Redesigning a nanobody against a bacterial 8-oxo-dGTP diphosphatase

The target was a bacterial 8-oxo-dGTP diphosphatase: MLPIIVTAAILREGETVLITRRPLQSKHGGLWEFPGGKLDPNETPQEGLRRELREELGIDSEVGDIFEVVYFRYPQTPVLILAYECRHLDGVIQNIEVSEHRWVPVTELHRYDILPADAPIIARLQR

The starting binder was a nanobody of 126 residues: QVQLQESGGGLVQAGGSLRLSCAASGSTSSIITMGWYRQAPGKEREFVAGISRSGTTEYADSVKGRFTISRDNAKNTVYLQMNSLKPEDTAVYYCAVIDAGMPPGSVSGDDDFDYWGQGTQVTVSS

Structure prediction before any mutation:
């Protein structure tokens, strides 16, 4: 089975990174994640990630180099996560499709219930 | 591989109280969020309340101030204390959980919770 392709943004502010959480009534309720989502047809990963950041947080962003690629096997479907370095260009961060966002020191990420598939991203952030 | 067992439903007069319980069993170590939904006849299922593993709570506007959700992580059990009940609270109440080991909605395209109970009837008479 081919993996579903998902993008994720590494947005930094000093020693912190941005994580978000969906409302408790949603499928991911209570789990923290890096902003991003599934690619739509006919867009590059960079185009998709910029779109997701506008939709979820109301910001314009620059998508830079790949930070990490993660293959994760869920019971019914594998995912391929393309995590990119990103820079916030414009807009005030708003909770549009998320219930909360938080700038978290990379050394404190263990205090959050983050998606298990993001573990390699966290490990790389802490090197 | 989570089983959910609800209890505490029944018939109560308007203004009364009920406490619902839902115990999770099976592979429970990855349960993050527990919650309650309800479905009245002829209506769509609606969110009532949710509680994260860390204790963060959210409520539907229609129940705020009257219902309180809580959980006992050691027993893998979620509770819904329902006070000041109204006839419009009459519904089948379902327990539901989010499991960190299941694919997220951004992957599956499905926004439903991962596991659901069988439902328990709450009937509020006027």
């Amino acid at each position: 089975m081919l993996p579903i392709i998902v993008t994720a943004a590494i947005l930094r502010e000093g020693e912190t990174v941005l994580i978000t959480r969906r409302p408790l009534q949603s499928k991911h309720g209570g789990l923290w994640e890096f902003p991003g989502g599934k690619l739509d047809p006919n867009e590059t990963p960079q185009e998709g990630l910029r779109r997701e950041l506008r939709e979820e947080l109301g910001i314009d962003s620059e998508v830079g180099d790949i930070f990490e690629v993660v293959y994760f096997r869920y019971p019914q479907t594998p995912v391929l996560i393309l995590a990119y370095e990103c820079r916030h260009l414009d807009g005030v961060i708003q909770n549009i499709e998320v219930s909360e966002h938080r700038w978290v020191p990379v050394t404190e990420l263990h205090r959050y219930d983050i998606l298990p598939a993001d573990a390699p991203i966290i490990a790389r952030l802490q090197r | 591989q989570v089983q959910l067992q609800e209890s505490g439903g029944g018939l109560v007069q308007a203004g009364g109280s009920l406490r619902l319980s839902c115990a999770a069993s099976g592979s429970t170590s990855s349960i993050i969020t527990m919650g309650w939904y309800r479905q009245a006849p002829g209506k769509e299922r609606e969110f009532v309340a949710g509680i994260s593993r860390s204790g963060t709570t959210e409520y539907a506007d229609s129940v705020k101030g009257r219902f309180t959700i809580s959980r006992d992580n050691a027993k893998n059990t979620v509770y819904l204390q329902m006070n000041s009940l109204k006839p419009e609270d009459t519904a089948v109440y379902y327990c539901a959980v989010i499991d960190a080991g299941m694919p997220p909605g951004s992957v599956s395209g499905d926004d439903d919770f991962d596991y659901w109970g069988q439902g328990t009837q709450v009937t509020v008479s006027s």

The site centred on the target's stretch from R21 to L31, mostly loop, together with Y74 and V79 from a second segment and D113 and P116 from a third. The nanobody met the first stretch with all three CDRs and its framework residues Y37 and F47. Its CDR3 also reached target Y74, V79 and P116, while R53 in CDR2 paired with target D113.

Numbering runs sequentially along each chain and follows no antibody scheme. Nothing here was measured; every structure and outcome was predicted. Each design was built on, and compared with, the best one so far, called the template.

The first design carried R53K in CDR2, and the predicted outcome for engagement of the target was essentially no change. The arginine had formed a salt bridge with target D113, whereas the lysine hardly reached it. Elsewhere, binder I98 gained packing on target G29, and binder P103 and D111 made backbone hydrogen bonds to target K27. These may have offset the loss, or the bridge may have been worth little. The template kept R53.

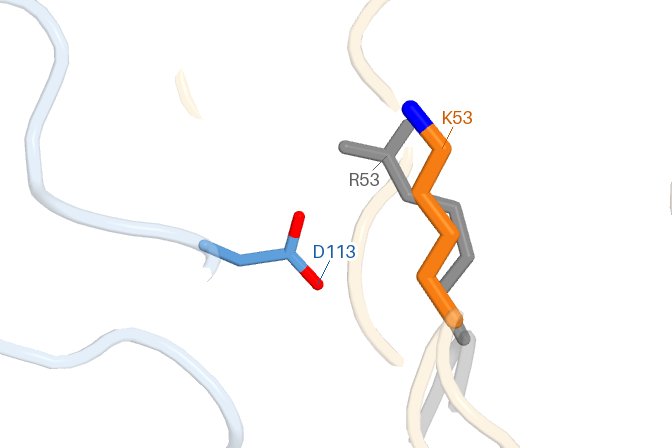
R53K beside target D113, with the old side chain in gray, the new one in orange and target residues in blue. Here and below, any dashes link polar atoms that lie close in one sampled model; the text follows the consensus of the predictions, so the two can differ.

One would expect the next design, P104A in CDR3, to bind more weakly than the template. The proline had rested against target H28 and Y74, and with alanine the nanobody could not be placed reliably. Proline both stiffens a loop and offers a ring to aromatic neighbours, so either role may have been missed.

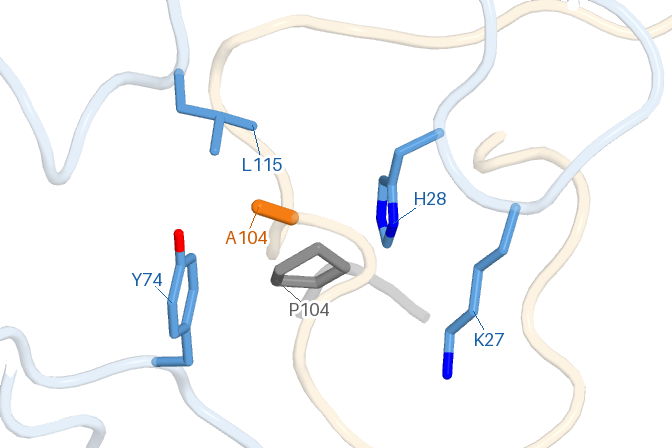
P104A with target K27, H28, Y74 and L115.

With E58F in CDR2, predicted affinity was lost. The glutamate had lain along target P23 and L24 and hydrogen-bonded to the L24 backbone. The variant had no dependable binding mode to inspect, but a phenyl ring cannot make that bond, and extra hydrophobic surface was apparently no substitute.

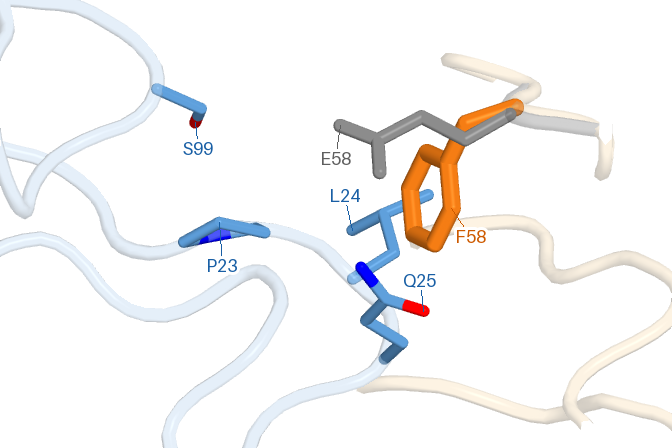
E58F, laid onto the earlier design's pose, with target P23, L24, Q25 and S99.

Our calculations indicated that S106L in CDR3 disfavored complex formation. The serine had only grazed target R22 and K38, yet the leucine variant found no convincing position on the target. So faint a contact does not explain the loss; perhaps the loop accommodated a bulky nonpolar group poorly.

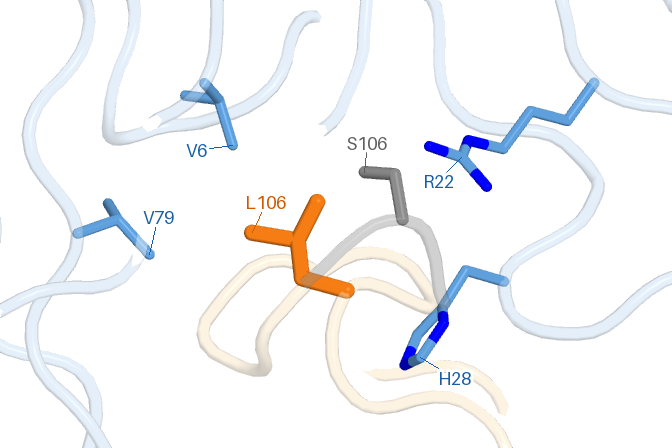
S106L with target V6, R22, H28 and V79.

For G101M, also in CDR3, the predicted outcome was better engagement. The glycine had merely brushed target Y74 and P75, while the methionine settled against target P116, and binder I98 picked up packing on target G29. A flexible nonpolar side chain suits the face of a proline ring, and probably claimed surface that glycine had left unused. This design became the template.

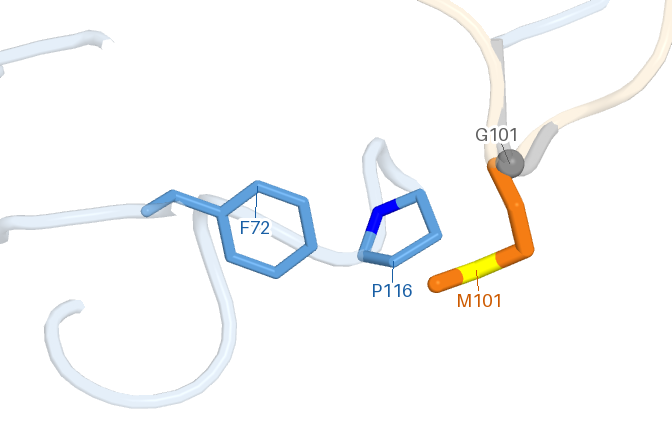
G101M with target F72 and P116.

Changing the neighbouring residue, M102D, gave a design expected to bind less tightly. The methionine had hydrogen-bonded to target H28 through its backbone, and the aspartate variant yielded no trustworthy complex. Aspartate could in principle make the same bond, so the cause more likely lay in the added charge or the missing nonpolar chain.

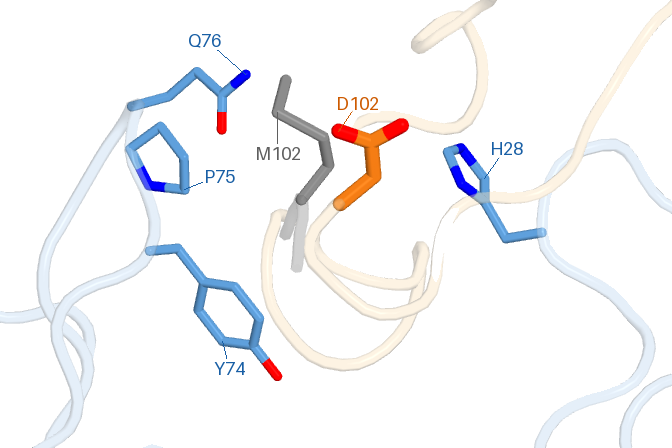
M102D with target H28, Y74, P75 and Q76.

P104A was then tried on the template containing M101, and computed affinity was again lost. Where the proline had contacted target H28 and Y74, alanine once more left the placement of the nanobody uncertain. The added methionine evidently could not compensate.

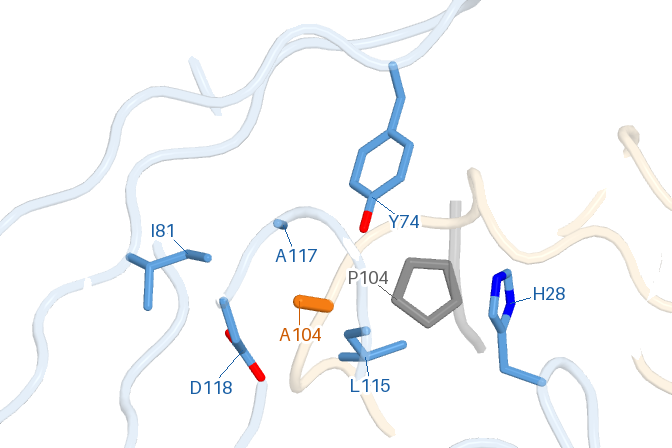
P104A, laid onto the earlier design's pose, with target H28, Y74, I81, L115, A117 and D118.

By our calculations, P103G in CDR3 was roughly neutral toward complex formation. The proline had leaned on target Y74 and made a backbone hydrogen bond to target H28; the glycine backbone bonded to target Q76 instead. Binder T56 gained a hydrogen bond and packing with target R21, and binder P104 took over from V107 against target V79, but binder Y37 lost its bond to the backbone of target Q25. It looked like an even trade, and the template stayed as it was.

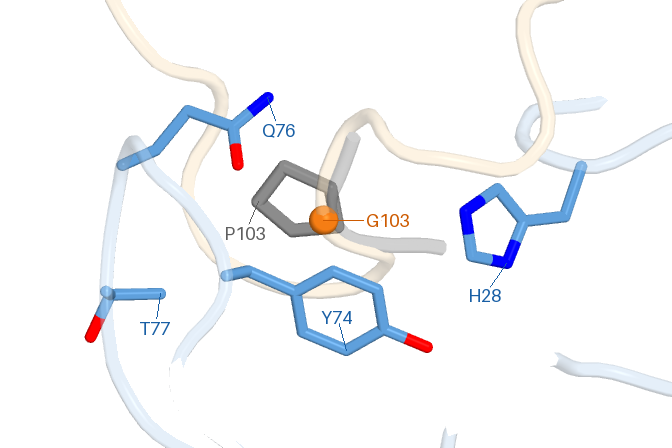
P103G with target H28, Y74, Q76 and T77.

The next design combined G50L in CDR2 with D99Y in CDR3, and the predicted result was a large loss of engagement. Binder G50 had been in marginal contact with target L24, as had binder D99 with target H28, and the variant could not be positioned with any certainty. Both changes added bulk and may have crowded the interface or distorted the loops, but neither can be singled out.

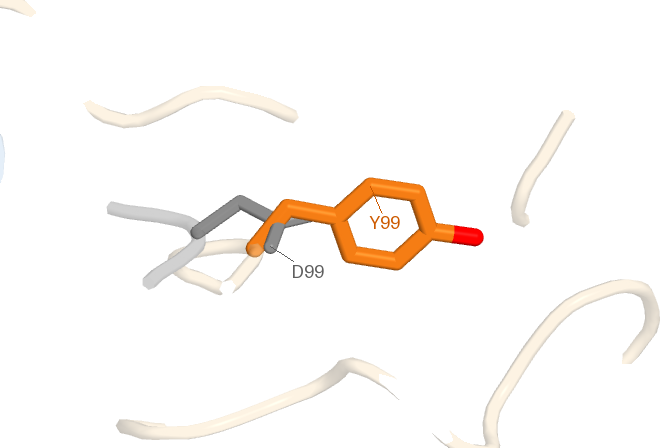
The binder's D99Y change, with no target residue near enough to be drawn.

One would expect F113Y, in the binder's CDR3, to tighten binding. The phenylalanine had packed against target Q25. Tyrosine kept that contact, extended it to target L24 and hydrogen-bonded to the L24 backbone, although binder M102 and P103 lost their backbone bonds to target H28. The added hydroxyl plausibly anchored a ring that was already well placed. The change was carried forward.

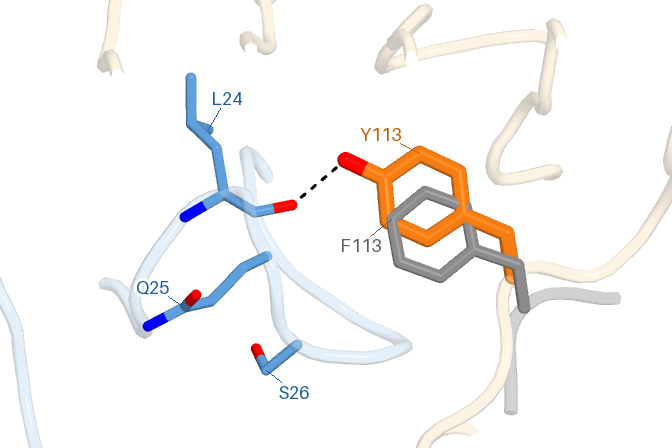
Binder F113Y with target L24, Q25 and S26.

As a result of I51V in CDR2 and D112N in CDR3, made together, predicted affinity was gained. Before and after, binder position 51 only skimmed target L24, and position 112 target K27. A salt bridge from binder D110 to target K27 actually disappeared, so the contacts do not account for the gain. Both changes entered the template, with their separate contributions unknown.

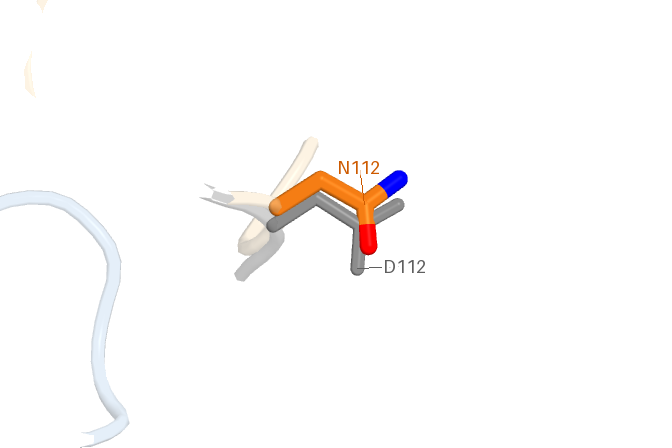
The binder's D112N change, with no target residue close enough to show.

The calculations indicated that I32N in CDR1, paired with A100V in CDR3, disfavored the complex. The isoleucine had covered target G30, L31 and D113; asparagine retained packing only on L31 and hydrogen-bonded to D113. Valine touched target L31 and P116 as alanine had. Binder D111 gained a backbone bond with target K27, but binder S108 lost its bond to that lysine, and binder T33 no longer lay against target L24. Reduced nonpolar packing may have been the cost, though either change could have been responsible. Neither was kept.

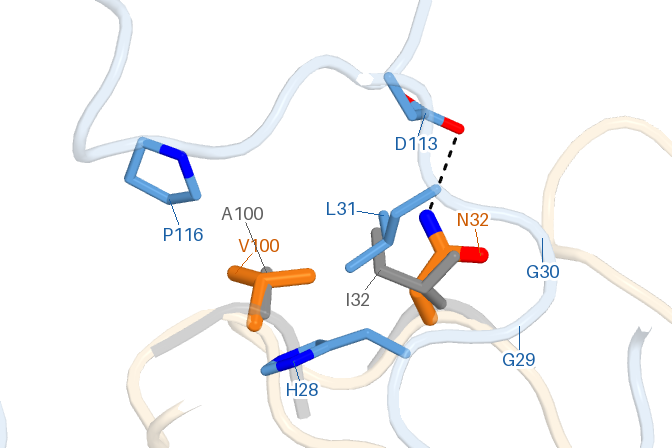
I32N and A100V with target H28, G29, G30, L31, D113 and P116.

P103G came up again, on a template that had since acquired V51, N112 and Y113, and its predicted outcome was an improvement. The proline's packing on target Y74 and backbone bond to target K27 gave way to glancing contacts with those residues and target H28. As before, binder T56 gained a hydrogen bond and packing with target R21, and binder P104 reached target V79. Meanwhile binder E58 lost a salt bridge to target R21, and binder I98 and P104 lost packing on target K27 and H28, respectively. Glycine probably let the loop resettle, but the same gains had accompanied a neutral result earlier, so the benefit seemed to depend on the surrounding sequence. The template now took G103.

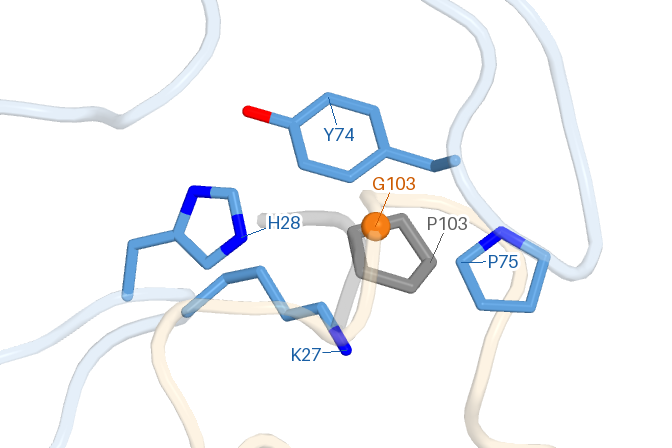
P103G with target K27, H28, Y74 and P75.

The reversion Y113F gave a nanobody expected to bind more weakly than the template. Without the hydroxyl, the bond to the backbone of target L24 vanished, and the ring kept only a light touch on target L24 and Q25. This supported the idea that the hydrogen bond held the ring in place, and the tyrosine stayed.

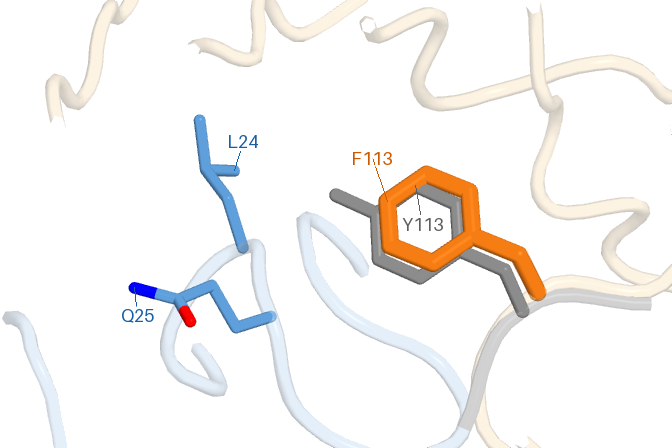
Binder Y113F with target L24 and Q25.

With S106N in CDR3, modelled affinity was neither clearly gained nor lost. The serine had been at the fringe of target K27 and Q76, and asparagine made no consistent contact. Taken with the leucine result on an earlier template, this suggested a peripheral position more tolerant of polar side chains than of greasy ones. The serine was retained.

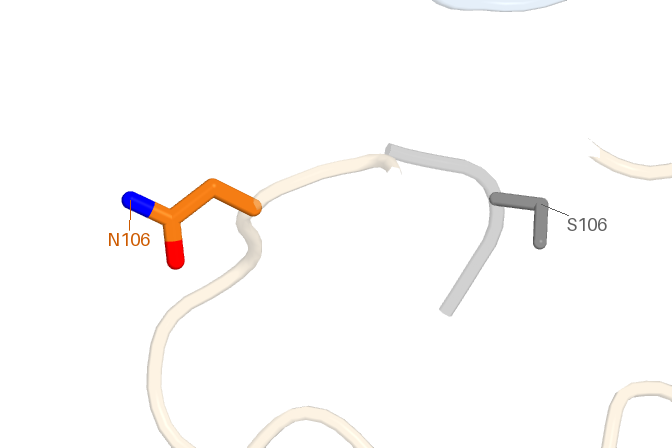
S106N, with the old binder laid onto the new pose and no target residue near enough to be drawn.

The best design overall carried I51V, G101M, P103G, D112N and F113Y. It was predicted to be far better than the start, and its interface was modelled with confidence.

Its sequence was: QVQLQESGGGLVQAGGSLRLSCAASGSTSSIITMGWYRQAPGKEREFVAGVSRSGTTEYADSVKGRFTISRDNAKNTVYLQMNSLKPEDTAVYYCAVIDAMMGPGSVSGDDNYDYWGQGTQVTVSS

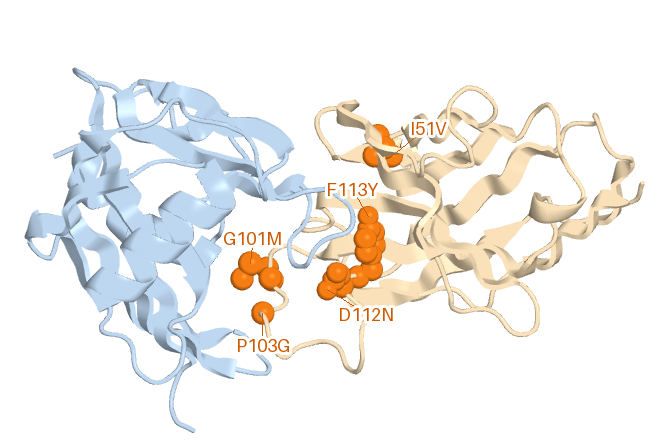
The whole final complex, with the target in pale blue, the binder in pale orange and the side chains that differ from the start as orange spheres.

The predictions favored a binder that gripped the target's P23 to G29 loop by combining packing with hydrogen bonds to its backbone. In the final model, binder E58 and Y113 bonded to target L24, binder N112 to target Q25, and binder T33 to target G29, while binder F47 and I98 packed on the same loop and the M102 backbone bonded to target H28. The preference for tyrosine at binder position 113 was best supported, having been tested in both directions. Binder T56 added a polar contact with target R21, and either arginine or lysine served at binder position 53.

Around that loop, the predictions favored nonpolar contacts: methionine at binder 101 against target P116, and proline at binder 104 against target I4, Y74 and V79, with binder I32 and A100 beside target L31. Glycine at binder 103 helped only in the later template. On the binder, they argued against alanine at 104, phenylalanine at 58, aspartate at 102, leucine at 106, the pairing of I32N with A100V and, most strongly, added bulk at 50 and 99 together.